# Nanobody mutations against a clan AA aspartic protease

The target is a clan AA aspartic protease from Thermoproteota, possibly a single domain of the full protein. The binding site lies mostly on β-strands, where a hydrophobic patch sits beside polar and charged residues.

Target sequence: MGHVYAPVKLYHGEKSLEVKALVDTGATTLVLPRSVAEELGLRVLGKMDVELADGTVKKVDYSIVEVELSGRRAPVLVAIVERGEVCVGVEALERLGLAVDPATGSIYSTRRFVTRL

Starting nanobody (VHH): QVQLVESGGGLVQPGGSLRLSCAASRSIFNIVYVGWYRQAPGKERESVASHFFGGYTFYADSVKGRFTISRDNAKNTVYLQMNSLKPEDTAVYYCTTVDGETLEFSWGQGTQVTVSS

In silico complex, binder last:
Amino acid sequence: MGHVYAPVKLYHGEKSLEVKALVDTGATTLVLPRSVAEELGLRVLGKMDVELADGTVKKVDYSIVEVELSGRRAPVLVAIVERGEVCVGVEALERLGLAVDPATGSIYSTRRFVTRL
Amino acid sequence: QVQLVESGGGLVQPGGSLRLSCAASRSIFNIVYVGWYRQAPGKERESVASHFFGGYTFYADSVKGRFTISRDNAKNTVYLQMNSLKPEDTAVYYCTTVDGETLEFSWGQGTQVTVSS
């Protein structure tokens, strides 16, 4: 199974940063290493639970960042981890109106409605 | 499940003012993030203002000095005061919030602002 990467632009206040993000359908949210979060000046808003691959639940810092991918921009929840690469999970893609084709790994526009009621 | 309803939009002449309201269906005491976004015809949605728990606020350069976020917890309402309006401010304006307990985004349905002579 090949890795899919996409260029992602991150915004926080007047700061922005373009990174190469791993598109990871096994993750639910955007994941940033702390160094990237600090470069953007993200403020930690609290702790969130994340489930690791071995089933262990760990509490990590979270914040909210604006993400631009494929010309789509939206605020998303971000989990802050100590190290690793930037990952874009399914919830972040959904906020942008995007999805991953499970057969090819390609990103496409869904335009699927999301009930706000 | 928090529902958001924006109001206060309308037609206004350049230089005028409008105050947008974002009324929540439940207490906003636990809200850790408020965002105001806008989308003009034929353009992608863009961030206008972001307000984080602890009173830290960002504004887009195009609105800085003219727009102000505030909140009234007793009324479960967030506001966007828009002064010195310009034709380029014409858009549908949306509010979004994140509840710190559920970590879920809520979005309003939008309110139209038209700045025209």

All structures and binding effects here come from computed models of the complex, not from measurements. Numbering is sequential along each chain and follows no antibody scheme.

At the start, binder Y33 (CDR1) and V98, L103 and F105 (CDR3) cover a patch that includes target Y62, I64, P75 and L77. CDR2 lies against target H12, G13 and R43, while the binder's framework residues Y37 and S47 hydrogen-bond to target E66. Every mutation is in the binder, and each variant is made from and compared with the current lead, initially this starting design.

## S50N/G100Y

S50N/G100Y is predicted to bind far more weakly and is dropped. Binder S50 (CDR2) only grazes target E66, as G100 (CDR3) does target Y62. Larger side chains may not fit, but the variant has no reliable pose and neither mutation is tested alone.

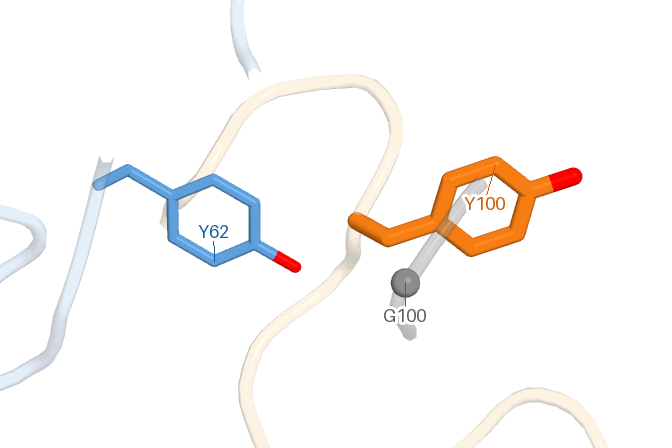
G100Y overlaid on the lead's pose near target Y62, with the old residue gray, the new one orange and target residues blue. Only one of the repeated predictions is pictured each time, with dashes for its possible hydrogen bonds; a bond that most other predictions lack is treated as absent in the text.

## F58W

Predicted binding is about the same with F58W, so F58 stays. This CDR2 phenylalanine rests against target H12 and G13, whereas tryptophan touches only G13. The larger ring brings no apparent benefit.

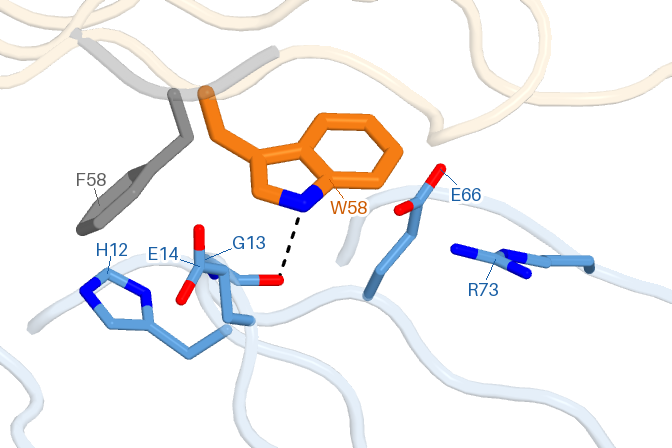
F58W beside target H12, G13, E14, E66 and R73.

## Y33H/F58Y

Y33H/F58Y is set aside, as it is predicted to bind much more weakly. In the lead, binder Y33 covers target I64 and P75, and F58 meets target H12 and G13. The variant cannot be placed with confidence. Histidine, smaller and more polar, may cover the hydrophobic patch poorly.

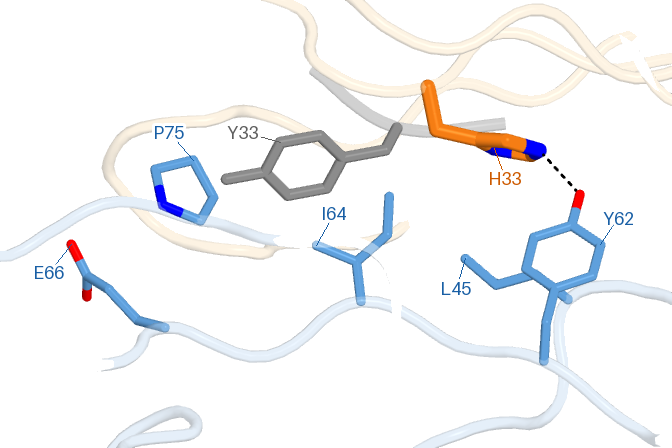
Y33H among target L45, Y62, I64, E66 and P75.

## V98Y/L103Y

With V98Y/L103Y, the nanobody is predicted to bind far more weakly, and the lead stands. Binder V98 touches target I64, and L103 sits against target M48, Y62 and L77. Two bulky, hydroxyl-bearing rings may crowd this surface, though their placement is uncertain.

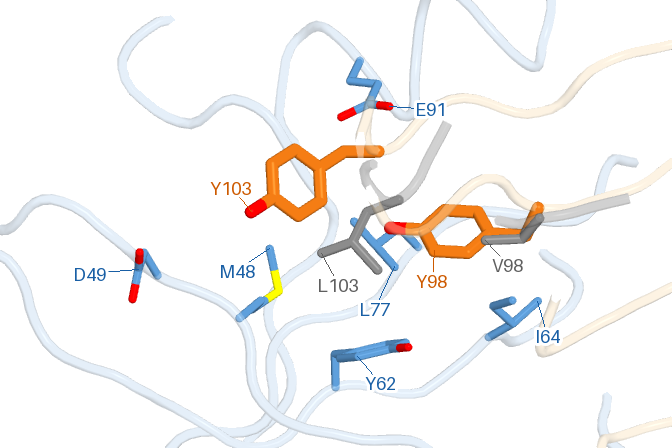
V98Y/L103Y overlaid on the lead's pose near target M48, Y62, I64 and L77.

## F52Y

F52Y makes little difference to predicted binding and is not kept. Either ring at this CDR2 position contacts target H12, L45 and I64, so the hydroxyl seems tolerated. A new contact between binder W107 and target L117 gives no clear advantage.

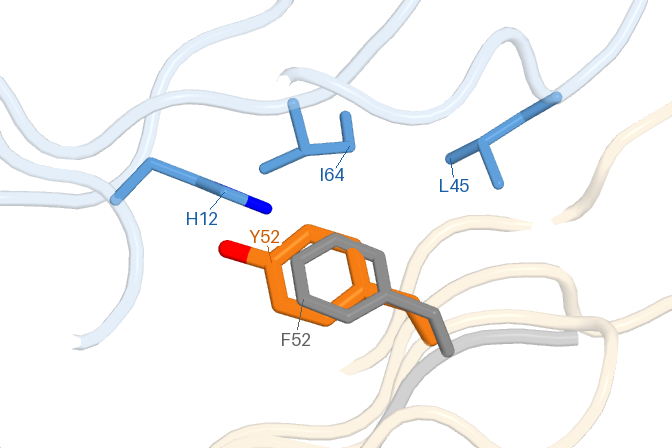
F52Y against target H12, L45 and I64.

## Y33S/S50N

The Y33S/S50N variant is predicted to bind much more weakly and is discarded. Serine removes the ring that covers target I64 and P75, while asparagine adds bulk beside target E66. No dependable pose emerges, and either mutation could be responsible.

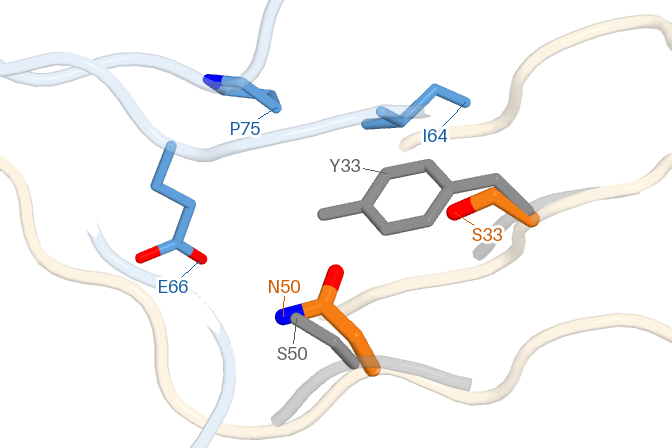
Y33S/S50N overlaid on the lead's pose by target I64, E66 and P75.

## F52L/F105M

F52L/F105M is predicted to bind more weakly, so both phenylalanines remain. Binder F52 contacts target H12, L45 and I64, and F105 spans target I64, P75, V76 and L77. The replacements are hydrophobic too, which suggests that ring shape matters at one or both positions, but their contacts are unresolved.

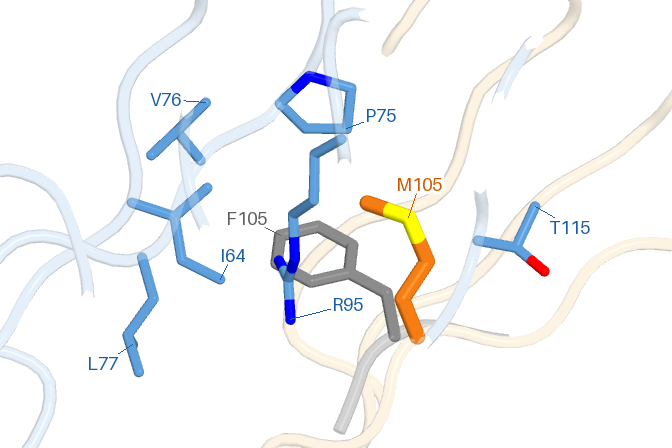
F105M near target I64, P75, V76 and L77.

## V98L/L103R

Predicted binding holds roughly level with V98L/L103R, which is not carried forward. Binder L98 keeps target I64 and adds L77. R103 gives up target L77 but stays on M48 and Y62 and hydrogen-bonds to the K47 backbone. The backbone of binder G100 also bonds to target Y62. The cost of burying polar groups may offset these gains.

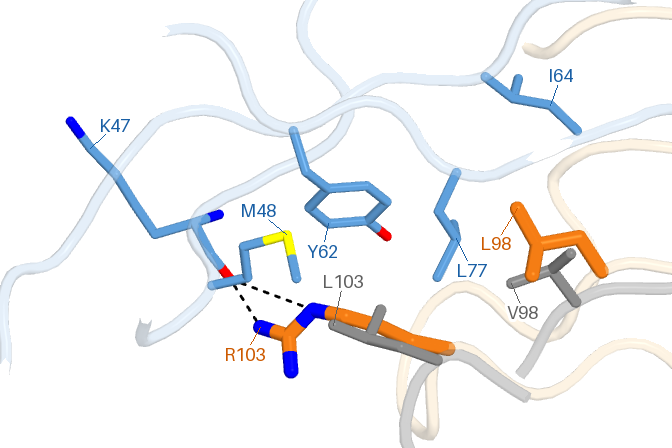
V98L/L103R with target K47, M48, Y62, I64 and L77.

## F105D

On its own, F105D yields a variant predicted to bind far more weakly, and it is rejected. A small, charged side chain replaces the ring lying on target I64, P75, V76 and L77. There is no trustworthy new pose, but aspartate probably both uncovers this patch and resists burial against it.

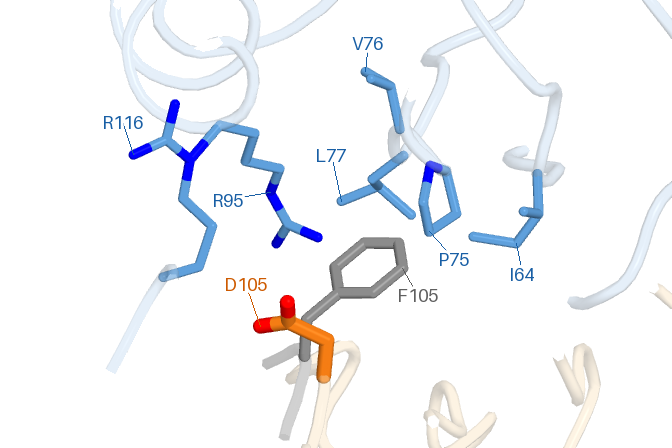
F105D near target I64, P75, V76, L77, R95 and R116.

## Y33R

Y33R is predicted to bind much more weakly, leaving the lead unchanged. Tyrosine offers a flat face to target I64 and P75, while the arginine variant has no well-defined placement. A flexible, charged chain is probably a poor substitute on these nonpolar residues.

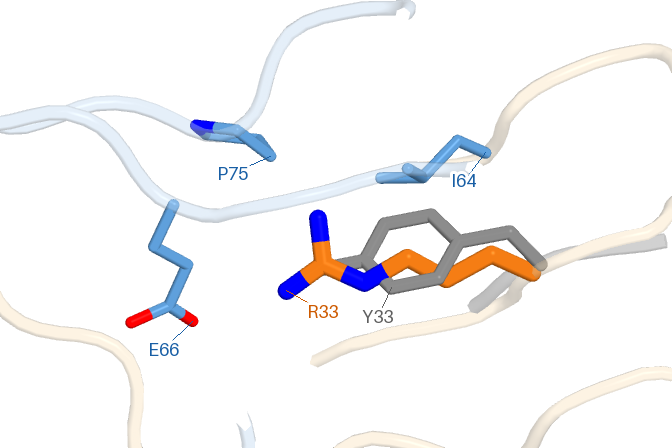
Y33R overlaid on the lead's pose beside target I64, E66 and P75.

## Y33H/G100D

Carrying Y33H/G100D, the binder is predicted to bind far more weakly, and neither mutation is kept. It loses the tyrosine on target I64 and P75 and gains a charge near target Y62, with no reliable pose. G100D may contribute, but every variant lacking binder Y33 shows a large predicted loss.

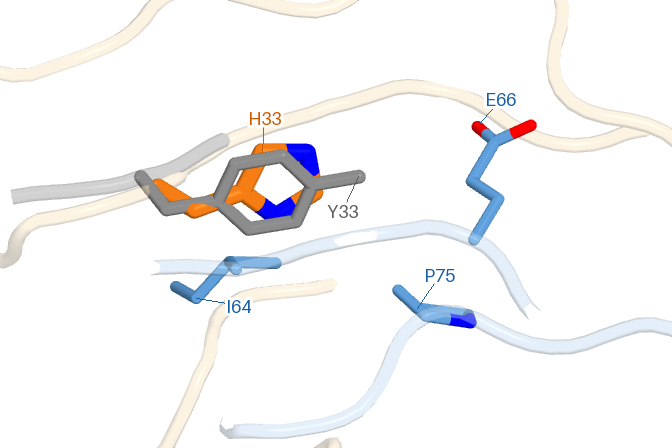
Y33H overlaid on the lead's pose with target I64, E66 and P75.

## F52W

F52W is predicted to bind more tightly and becomes the current lead. Tryptophan keeps target H12 and I64, trades L45 for G13 and E66, and hydrogen-bonds to the I64 backbone. Binder Y33 and S50 now bond to target E66, while binder S47 loses that bond and touches target R73. The broader ring and the rearranged polar contacts plausibly both help.

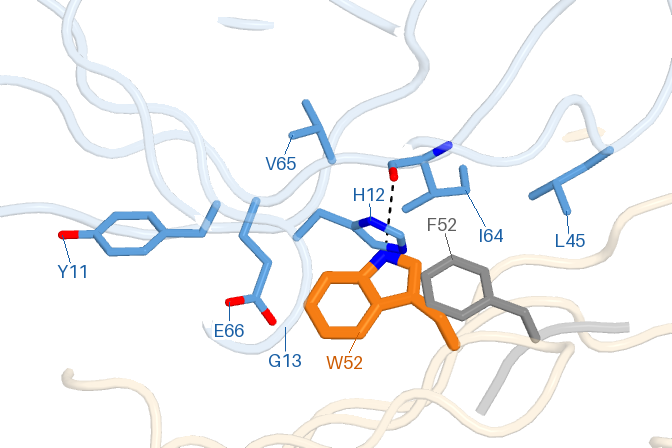
F52W among target Y11, H12, G13, L45, I64, V65 and E66.

## Y56R/F58Y

Adding Y56R/F58Y gives a new lead that is predicted to bind more tightly. In the W52 design, binder Y56 touches target H12 and F58 touches target G13. R56 now extends along target H12, G13 and K15, despite sharing K15's positive charge, and Y58 reaches target R73 as well as G13. Wider CDR2 coverage may outweigh the lost contact between binder L103 and target M48, though neither mutation can be credited separately.

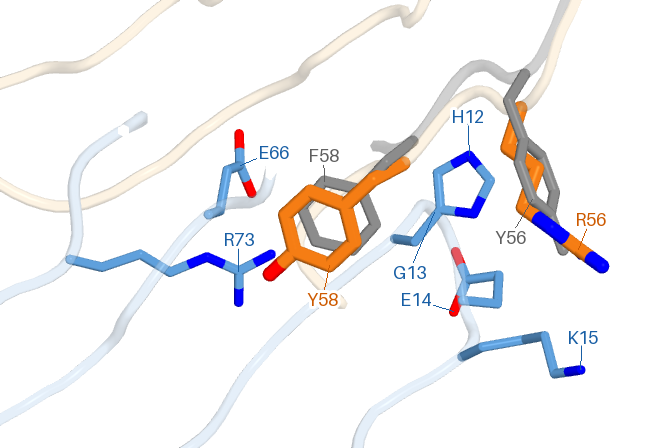
Y56R/F58Y beside target H12, G13, K15 and R73.

## G55E/V98F

G55E/V98F is predicted to bind more tightly, and both mutations are carried forward. Where glycine only brushes target R43, binder E55 (CDR2) forms a salt bridge with it and a hydrogen bond to target H12. F98 spreads over target Y62, I64 and L77, where valine reaches only I64. Charge pairing, fuller hydrophobic packing or both may explain the gain. It comes despite losses that include binder W52's bond to the target backbone and binder K64's salt bridge with target E14.

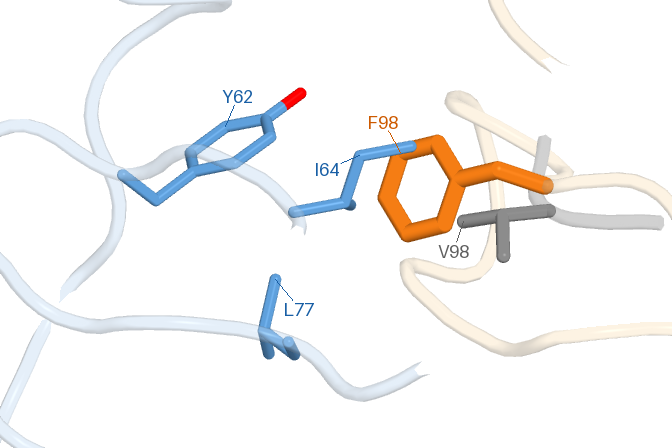
V98F against target Y62, I64 and L77.

## W52L

With W52L, the design is predicted to bind more weakly, so tryptophan stays. Leucine touches only target L45, giving up target H12, G13, V65 and E66, and binder Y33 loses its hold on E66. An aromatic ring seems better able to reach across to target H12.

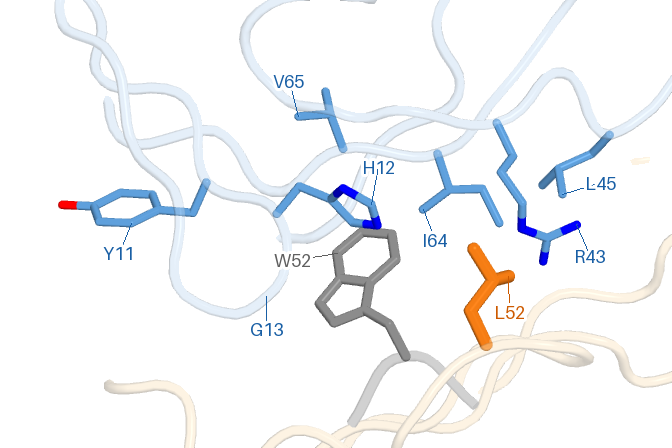
W52L near target H12, G13, L45, I64 and V65.

## F98Y

F98Y is predicted to bind more weakly and is not adopted. Both rings contact target Y62, I64 and L77, so local contacts do not explain the difference. The hydroxyl may be costly to bury or may shift the binder, whose V32 loses target L45 and whose W52 loses target G13 and V65.

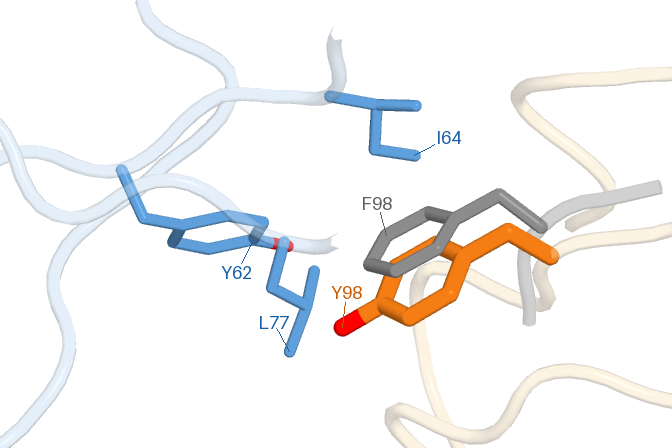
F98Y with target Y62, I64 and L77.

## W52Y

W52Y leaves predicted binding essentially unchanged, and the lead keeps W52. Tyrosine contacts target H12 and I64 in place of H12, G13, V65 and E66. Binder Y33 loses its bond to target E66, but binder S47 regains one and binder K64 pairs again with target E14, perhaps in compensation. Tyrosine matches phenylalanine earlier and tryptophan here, so the preference among rings may depend on their neighbors.

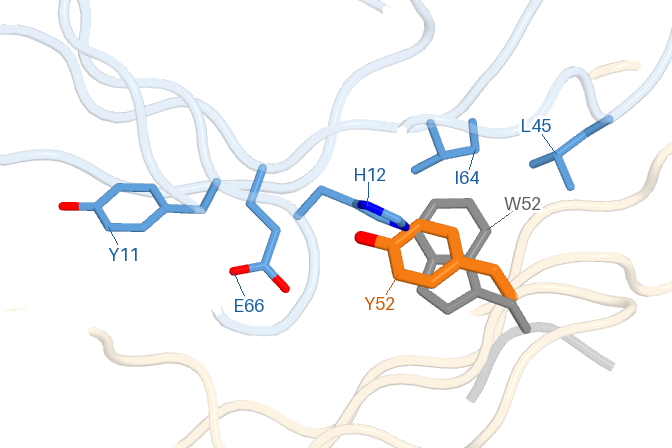
W52Y near target H12, I64 and E66, with the lead overlaid on the variant's pose.

## S50G/Y58K

The S50G/Y58K variant is predicted to bind more weakly and is dropped. Glycine removes serine's hydrogen bond to target E66, and binder Y33 loses its own as well. K58 still touches target G13 but lacks tyrosine's packing and hydrogen bond with target R73, whose charge may repel it. Losses at either position could account for the result.

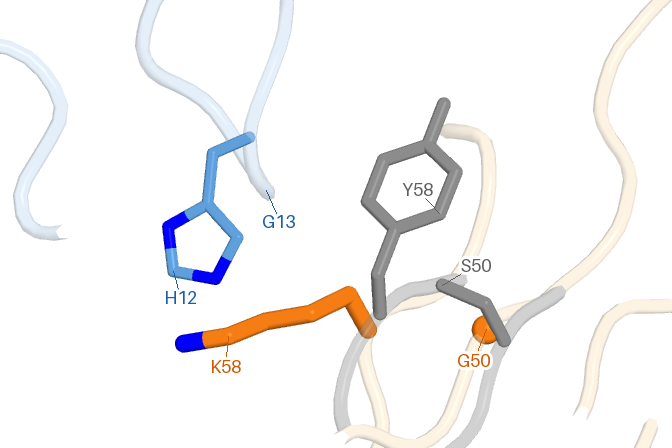
S50G/Y58K by target H12 and G13, with the lead overlaid on the variant's pose.

## V32P/R56I

V32P/R56I is predicted to bind about as tightly as the current lead, which is retained. Proline in CDR1 keeps valine's contact with target L45 and adds I64. I56 only skims target H12 and G13, losing arginine's bond to H12, and binder E55 and S50 also lose hydrogen bonds. The effects may cancel, or both may be small.

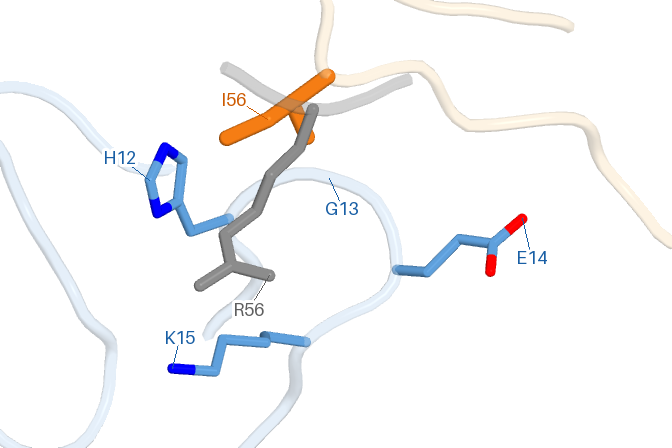
R56I beside target H12, G13, E14 and K15.

## F52W/G55E/Y56R/F58Y/V98F

The best design overall carries F52W/G55E/Y56R/F58Y/V98F. It is predicted to bind far more tightly than the starting nanobody, and its interface is modelled with confidence.

Final sequence: QVQLVESGGGLVQPGGSLRLSCAASRSIFNIVYVGWYRQAPGKERESVASHWFGERTYYADSVKGRFTISRDNAKNTVYLQMNSLKPEDTAVYYCTTFDGETLEFSWGQGTQVTVSS

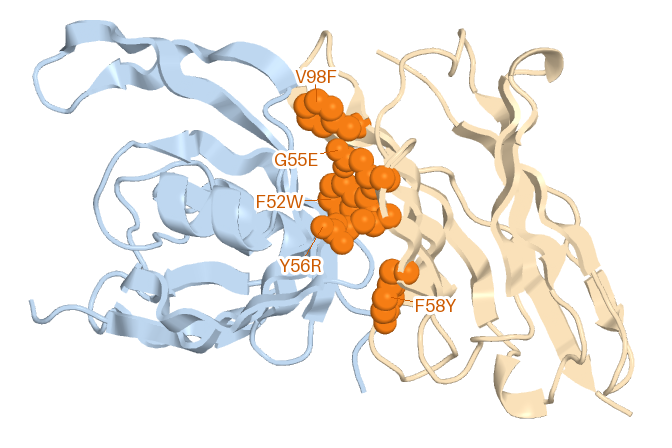
The final complex, with the target pale blue, the binder pale orange and the side chains that differ from the start as orange spheres.

## What this target wants from a binder

The predictions favor aromatic cover for the hydrophobic strands: binder Y33 on target I64 and P75, F98 on target Y62, I64 and L77, and F105 on target I64, P75 and V76. Binder position 52 also favors a ring, tryptophan or tyrosine in the final setting, against target H12.

Around this core, the models favor polar partners. Binder Y33, Y37 and S50 hydrogen-bond to target E66, binder E55 pairs with target R43, and binder Y58 bonds to target R73. Support for positions 50, 55 and 58 comes only from paired mutations, and Y37 is never varied. Binder positions 32, 56 and 103 appear more tolerant, also judging from pairs.

The clearest things to avoid are charges in place of the core rings, as in Y33R and F105D, which bring large predicted losses. Leucine at binder position 52 and a hydroxyl on the ring at 98 also weaken predicted binding.